The target was the putative DNA-binding helix-turn-helix protein of Candidatus Terasakiella magnetica.

Target sequence: MNKGEFIKIAQFLTGEKEKWLDQMHVLTQISKPHLVSYGKGERDIPNVHALFLRHMYYLLKVYPDLYVDLNVLMRKPVTCDETLPNYKDISQKTALLGKIKSLEQQLRKIHRLSDIDKSNDD

Starting minibinder sequence: QEEEEEEEGGSLSEEKRRAIAALLSLIRHFRAYNRGEISYDEFMEFYQRLLKNNPDIAKYLKKQ

Modelled complex:
């Protein structure tokens, strides 16, 4: 991944042409110095970072409705940096884990109902 | 309620919900990796399972 592809993806994920740094840090937890270096082409982008960014870019192109949920996730870390003592990453992880669990449960229920309807021949 | 629908059919809604779950799981693990909470090998093991469960994404990434 070159700096041009990185900047394009960063702008796309954040919706910001120039001020994408804070939201990218929140989304990825990649350090701001590393993110700046990637944008300037001063540091090679590790394969794992390139895979994540390309994966996110693809998902939001195929499922643009996810952009709304992504913006919520990127804005929640205001609470992580607002320095309530119990607010570091703990409440963010807990909320995300709870959201994942809830969505997984909903998907299981829908998948079951879909299978039952298909084979309703008894 | 099924016909009164919210835009597009129910099977697309199921695929969308699977994509949401995969998205949230990916973000959680990637953040954990960058925070040093899980190792590179732990993240890559998770990621390979994610791709197995989401073959359309794996196809796209192979095209690169």
């Amino acid at each position: 991944m070159n700096k041009g592809e990185f900047i394009k993806i960063a702008q796309f994920l954040t919706g910001e042409k120039e001020k994408w740094l804070d939201q990218m840090h929140v989304l990825t937890q990649i350090s701001k110095p590393h993110l700046v270096s990637y944008g300037k082409g001063e540091r090679d982008i590790p394969n794992v970072h390139a895979l994540f960014l390309r994966h996110m870019y693809y998902l939001l192109k195929v499922y643009p409705d996810l952009y709304v949920d992504l913006n919520v996730l990127m804005r929640k870390p205001v609470t992580c940096d607002e320095t309530l003592p119990n607010y570091k990453d703990i409440s963010q992880k807990t909320a995300l884990l709870g959201k994942i669990k809830s969505l997984e449960q909903q998907l299981r229920k829908i998948h079951r109902l879909s299978d039952i309807d298909k084979s309703n021949d008894d | 309620q099924e016909e009164e629908e919210e835009e597009e059919g129910g099977s697309l809604s199921e695929e969308k919900r699977r994509a949401i779950a995969a998205l949230l799981s990916l973000i959680r693990h990637f953040r954990a990796y960058n925070r040093g909470e899980i190792s590179y090998d732990e993240f890559m093991e998770f990621y390979q399972r994610l791709l197995k469960n989401n073959p359309d994404i794996a196809k796209y990434l192979k095209k690169q």

All structures and binding effects described here were computed, not measured.

The first mutant changed the binder by Glu15→Leu, Leu24→Ile and Ile27→Glu. Glu15 had grazed target Tyr63, Leu24 had touched target Leu73 and Ile100, and Ile27 had nestled among target Leu27, Phe52 and Met56. With these helix 1 mutations, predicted affinity fell sharply, and the starting design remained the running best. No reliable pose emerged, but forcing a charged glutamate into a hydrophobic patch was a plausible cause.

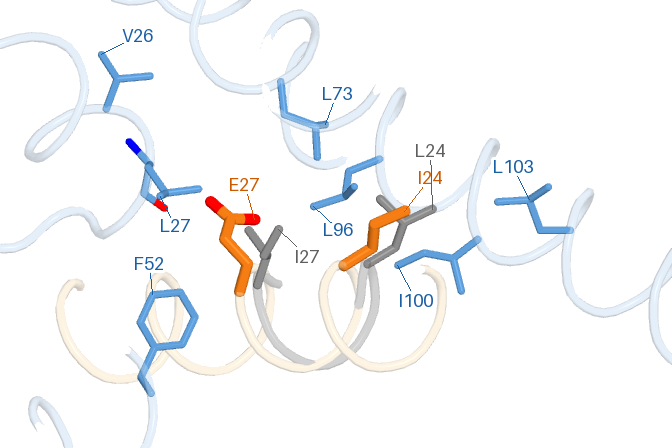
Ile27→Glu and Leu24→Ile on the earlier pose, with old side chains gray, new ones orange and target residues, including Leu27, Phe52 and Leu73, blue. Here and below, any dashes link polar atoms that lie close in one sampled model; the description keeps to bonds found in a majority of the models.

Arg28→His came with Gln64→Glu. Arg28 had rested against target Ile100, while the terminal Gln64 had no lasting partner. This mutant's predicted affinity seemed lower than that of the running best, and it was dropped. Neither new residue held a contact, the binder shifted, and its Ile57 left target Tyr58. Histidine may have lacked the reach useful in this pose.

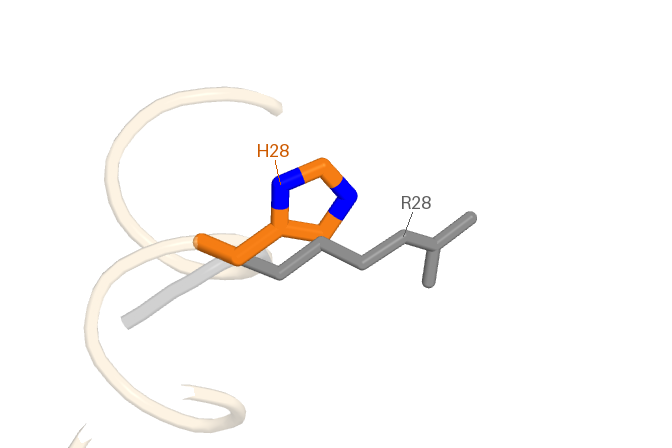
Arg28→His, with no target residue near enough to be drawn.

Next came Asn34→Gln and, in helix 2, Phe43→Trp. Asn34 had touched target Gln29 and hydrogen-bonded to target His49 and the Thr28 backbone, while Phe43 had met target Val48. The modelled grip neither tightened nor loosened appreciably, and neither mutation was kept. Gln34 held only target His49, whereas the broader Trp43 also reached target Phe52, so gains and losses may have cancelled.

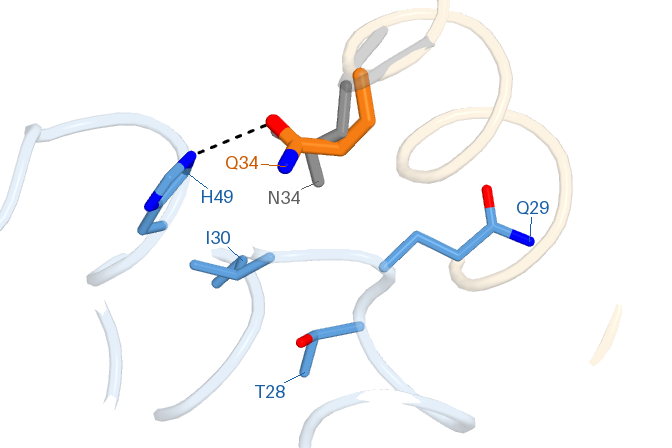
Asn34→Gln beside target Thr28, Gln29 and His49.

Ile20→Arg and Arg35→Gln both altered helix 1. Ile20 had touched target Leu66, and Arg35 had lain against target Gln29, near the target's positively charged Lys93. The predicted effect was stronger binding, and this mutant became the running best. In a shifted pose, Arg20 still touched target Leu66 and formed a salt bridge with target Asp69, while Gln35 hydrogen-bonded to target Gln29. Binder Ile27 and Arg31 also reached target Leu73. Arginine's greasy stem and charged tip probably suited position 20, though easing repulsion at 35 could also have contributed.

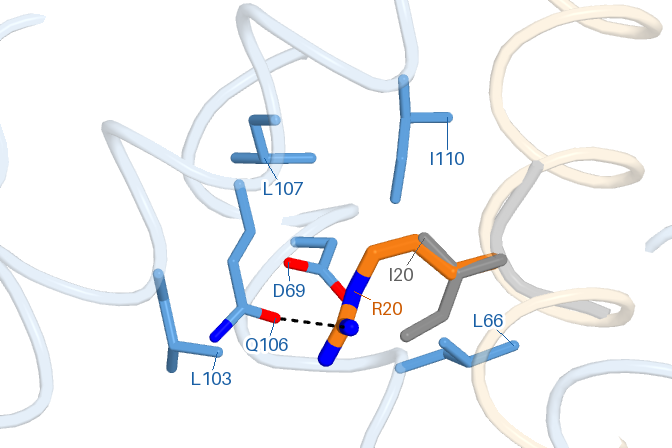
Ile20→Arg near target Leu66 and Asp69.

Leu24→Met and Arg28→Ser were tried on that background, where Leu24 only brushed target Leu73 and Arg28 no longer had a stable partner. The prediction flagged little change in affinity, and the running best stood. Met24 settled against target Leu73 and Ser28 stayed free, suggesting that both positions were peripheral in this pose.

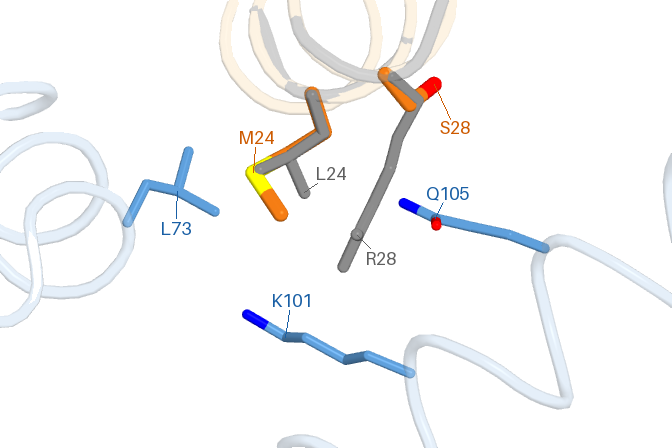
Leu24→Met and Arg28→Ser with target Leu73, Lys101 and Gln105.

Another mutant combined Phe30→Val, Gln35→Tyr and Asp56→Trp. Phe30 had filled a pocket of target Thr28, Ile30, Val48, His49 and Phe52; Gln35 had bonded to target Gln29; and Asp56 had skimmed target Tyr58. With these mutations, computed affinity fell, so they were discarded. Tyr35 preserved the hydrogen bond and Trp56 found target Leu59 and Tyr63, but Val30 reached only target Phe52. Emptying the pocket probably outweighed the packing added elsewhere.

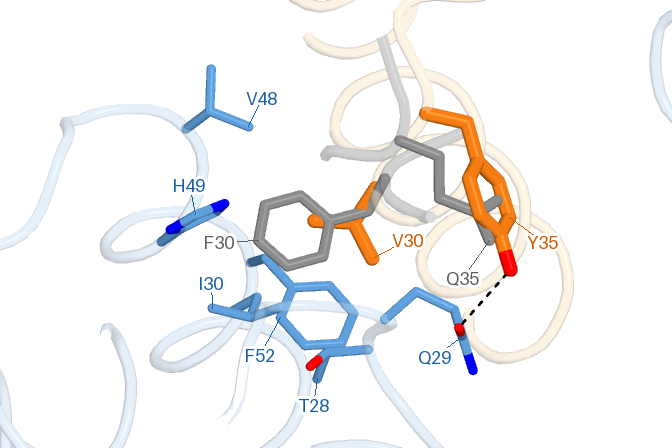
Phe30→Val and Gln35→Tyr among target Gln29, Val48, His49 and Phe52.

Glu6→Tyr, in a loop, accompanied Ile57→Leu and Leu61→Tyr in helix 3. Glu6 had grazed target Gln106, Ile57 had leaned on target His55 and Tyr58, and Leu61 on target Arg54. Predicted affinity appeared lower than for the running best, which was retained. Tyr6 had no firm partner, Leu57 met target Tyr58 and Leu59, and Tyr61 moved to target Leu51. Binder Leu26 and Leu50 both lost target His55, so reshaping helix 3 may have disturbed the neighbouring helices' fit.

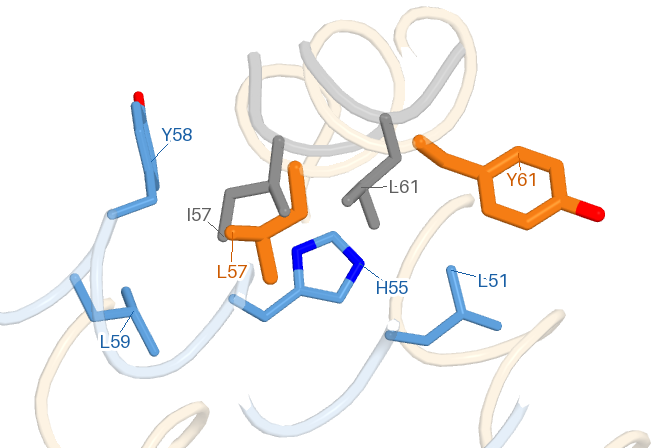
Ile57→Leu and Leu61→Tyr facing target Leu51, His55, Tyr58 and Leu59.

Arg28→Leu and Phe30→Tyr replaced an unengaged arginine and the ring in the pocket around target His49. The grip was predicted to stay about as tight, and the pair was left behind. Leu28 touched target Glu104. Tyr30 kept most of the pocket contacts and hydrogen-bonded to target His49, but binder Asn34 lost its own bond to that histidine. The hydroxyl apparently traded one bond for another.

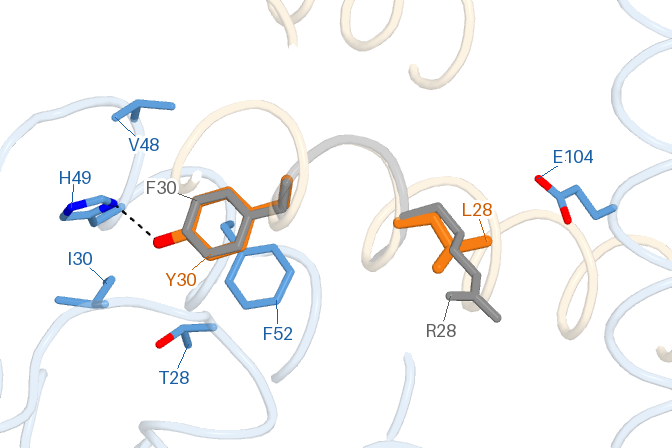
Phe30→Tyr and Arg28→Leu with target His49, Phe52 and Glu104.

Leu12→Pro, Lys16→Arg and Ile57→Val followed. Leu12 had no regular partner, Lys16 had formed a salt bridge with target Asp65, and Ile57 had touched target His55 and Tyr58. The likely effect, as modelled, was stronger binding, and all three entered the running best. Arg16 added packing against target Asp65 to the salt bridge, Val57 kept the same partners, and Pro12 stayed unengaged, while binder Glu15 lost target Tyr63. Arginine's broad tip may have fitted better, or proline may have suited the start of helix 1, but their contributions were not separated.

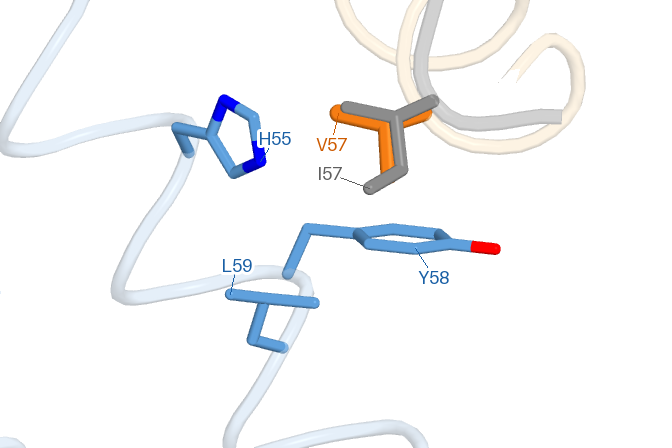
Ile57→Val beside target His55, Tyr58 and Leu59.

Leu23→Met was paired with Lys63→Ala. Leu23, midway along helix 1, had sat among target Met56, Leu59 and Leu66, whereas Lys63 made no persistent contact. With this pair, predicted affinity rose, giving a new running best. Met23 had the same partners, Ala63 had none, and binder Leu26 lost target Met56. The contacts did not explain the gain, although flexible, unbranched methionine might have fitted the hollow more comfortably.

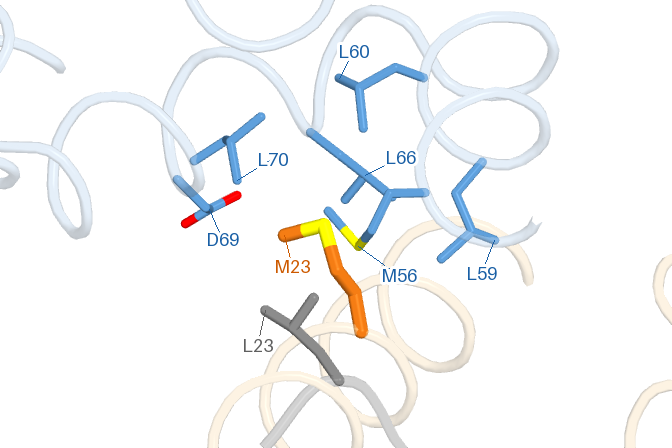
Leu23→Met among target Met56, Leu59 and Leu66.

The reversal Met23→Leu was then combined with Leu61→Val. Met23 had occupied that hollow, and Leu61 had touched target Arg54. The prediction flagged a possible affinity loss, and the mutant was set aside. Leu23 contacted the same residues, while Val61 moved to target Leu51 and His55. The result fitted a preference for methionine at 23, though this mutant alone could not exclude a cost from valine.

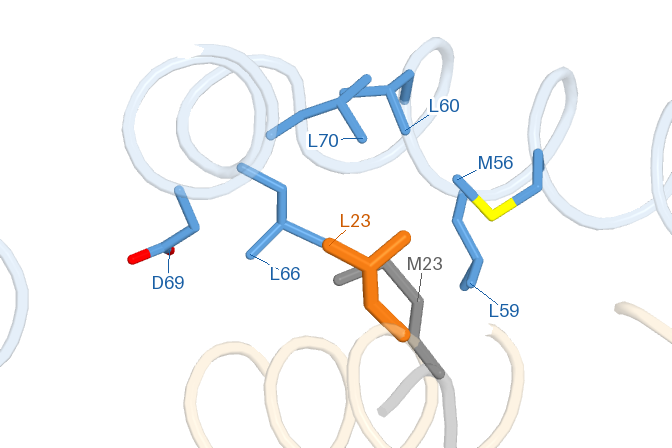
Met23→Leu among target Met56, Leu59 and Leu66.

Ile27→Val came with the loop mutation Glu37→Lys. Ile27 had contacted target Leu27, Phe52, Met56 and Leu73, while Glu37 had no consistent partner by now. Computed affinity seemed much the same as for the running best, which stayed in place. Val27 preserved all those contacts and Lys37 remained free, suggesting that a slightly smaller hydrophobic residue sufficed at 27.

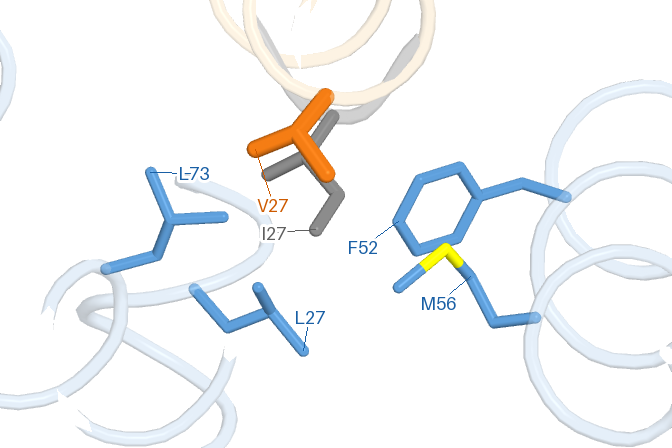
Ile27→Val against target Leu27, Phe52, Met56 and Leu73.

Tyr47→His and Leu61→Met altered helices 2 and 3. Tyr47 had lain against target Leu51 and His55, hydrogen-bonding to the latter, and Leu61 had met target Arg54. The modelled grip loosened greatly, and both mutations were rejected. His47 kept the hydrogen bond but lost the packing against target His55, as did binder Val57, although Met61 spread across target Arg54, His55 and Tyr58. Tyrosine's larger ring may have mattered beyond its hydrogen bond, but methionine could have shared the blame.

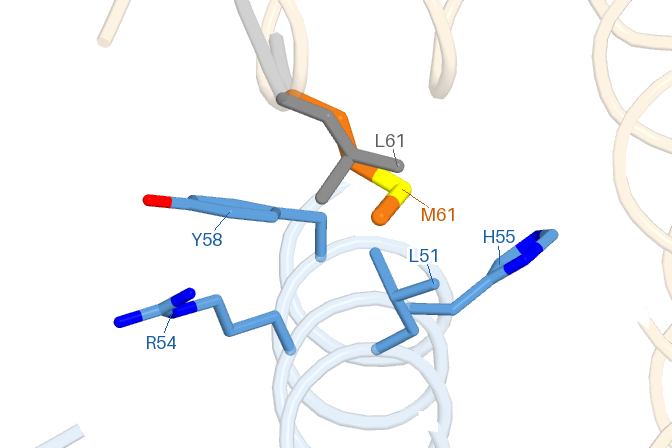
Leu61→Met near target Arg54, His55 and Tyr58.

Arg16→Glu and Leu26→Phe came next. Arg16 had touched target Tyr63 and paired with target Asp65, and Leu26 had rested on target Phe52 and His55. The expected effect was weaker binding, so the running best was unchanged. Phe26 added target Met56, but binder Val57 lost its contacts, and Glu16 put a negative charge beside target Asp65. Turning attraction into repulsion was the simplest explanation, perhaps compounded by the bulkier ring.

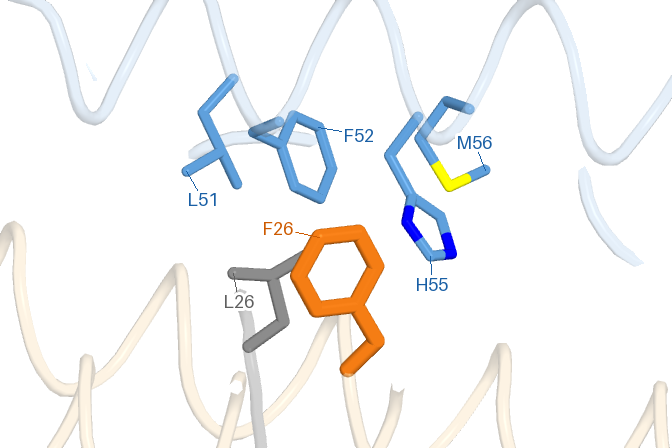
Leu26→Phe beside target Phe52, His55 and Met56.

Ala19→Asp, Arg31→Lys and Val57→His were made together. Ala19 had touched target Tyr63, Arg31 had hydrogen-bonded to the backbone of target Val26, Leu27 and Leu73, and Val57 had met target His55 and Tyr58. A possible affinity loss was flagged in the prediction, and none was carried forward. Asp19 and His57 gained hydrogen bonds to target Tyr63 and His55, respectively. Lys31 bonded to the backbone of target Leu73 and Lys76 as the pose shifted. Lysine probably could not reproduce the network made by arginine's forked tip.

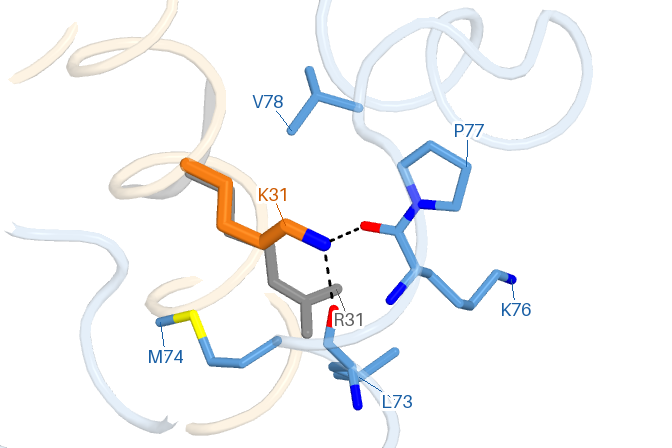
Arg31→Lys near target Leu73, Met74, Lys76 and Val78.

Met23→Trp and Arg31→Phe replaced the methionine among target Met56, Leu59 and Leu66 and the arginine bonded to the target's backbone. With these aromatic residues, predicted affinity fell steeply, and the mutant was dropped. Trp23 kept target Leu59 but otherwise moved to target Asp69, Leu70 and Leu73. Phe31 touched target Gln29 and Met74 without hydrogen bonds, and binder Ile27 lost most of its packing. Excess bulk and lost backbone bonds plausibly combined to displace helix 1.

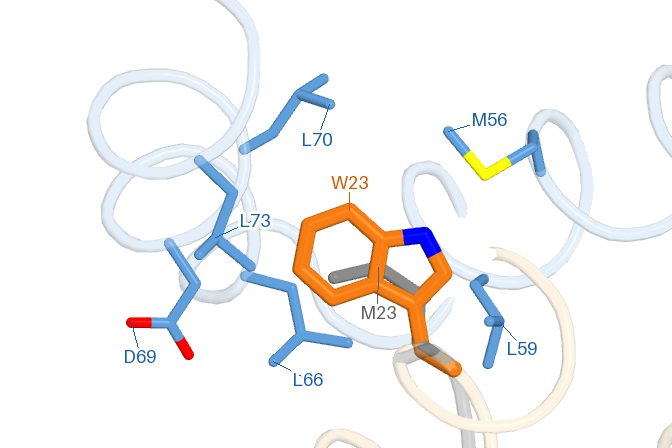
Met23→Trp with target Met56, Leu59, Asp69, Leu70 and Leu73.

Ala22→Gly was tried with Leu61→Val. Ala22 had no lasting contact, and Leu61 had leaned on target Arg54. Predicted affinity appeared about equal to that of the running best, and neither mutation was adopted. Gly22 stayed unengaged and Val61 touched target His55. Tolerance of valine here suggested that Met23→Leu had caused the earlier loss in which both appeared.

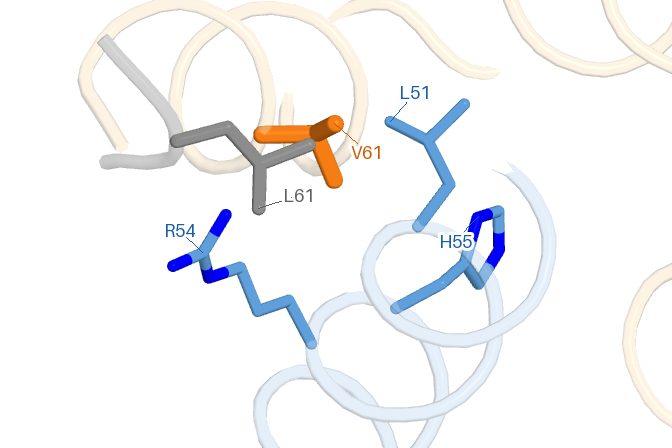
Leu61→Val near target Leu51, Arg54 and His55.

The overall best design carried Leu12→Pro, Lys16→Arg, Ile20→Arg, Leu23→Met, Arg35→Gln, Ile57→Val and Lys63→Ala. It was predicted to bind far better than the starting design, with a confidently modelled interface.

Final sequence: QEEEEEEEGGSPSEERRRARAAMLSLIRHFRAYNQGEISYDEFMEFYQRLLKNNPDVAKYLKAQ

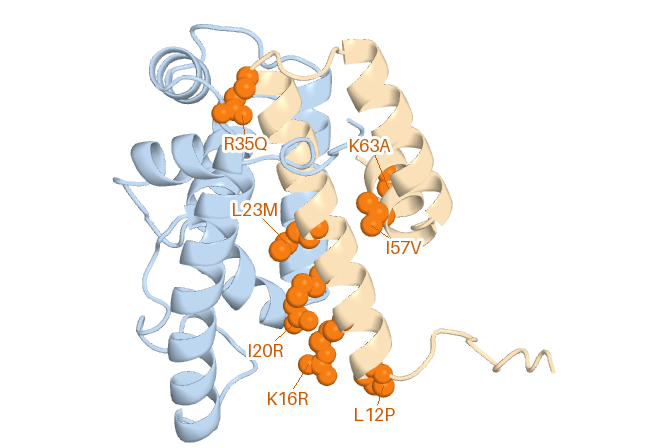
The final complex, with the target pale blue, the binder pale orange and side chains that differ from the start as orange spheres.

The predictions favored a binder whose helix 1 laid a hydrophobic face against target Phe52, Met56, Leu59 and Leu66. That meant methionine at binder position 23, leucine at 26, isoleucine or valine at 27, and phenylalanine or tyrosine at 30. Around this core they favored arginines at 16 and 20, facing target Asp65 and Asp69, arginine at 31 to bond to the target's backbone, and neutral amides at 34 and 35. From the other helices, Tyr47 and a compact branched residue at 57 covered target His55, while positions 24, 28 and 37 appeared tolerant once Arg20 and Gln35 were in place.

The predictions disfavored negative charge at binder positions 16 and 27, smaller side chains at 30 and 47, tryptophan at 23, and replacement of Arg31. Because every mutant carried several mutations, each of these preferences remained an inference, but added contacts elsewhere repeatedly failed to make up for disturbing these positions.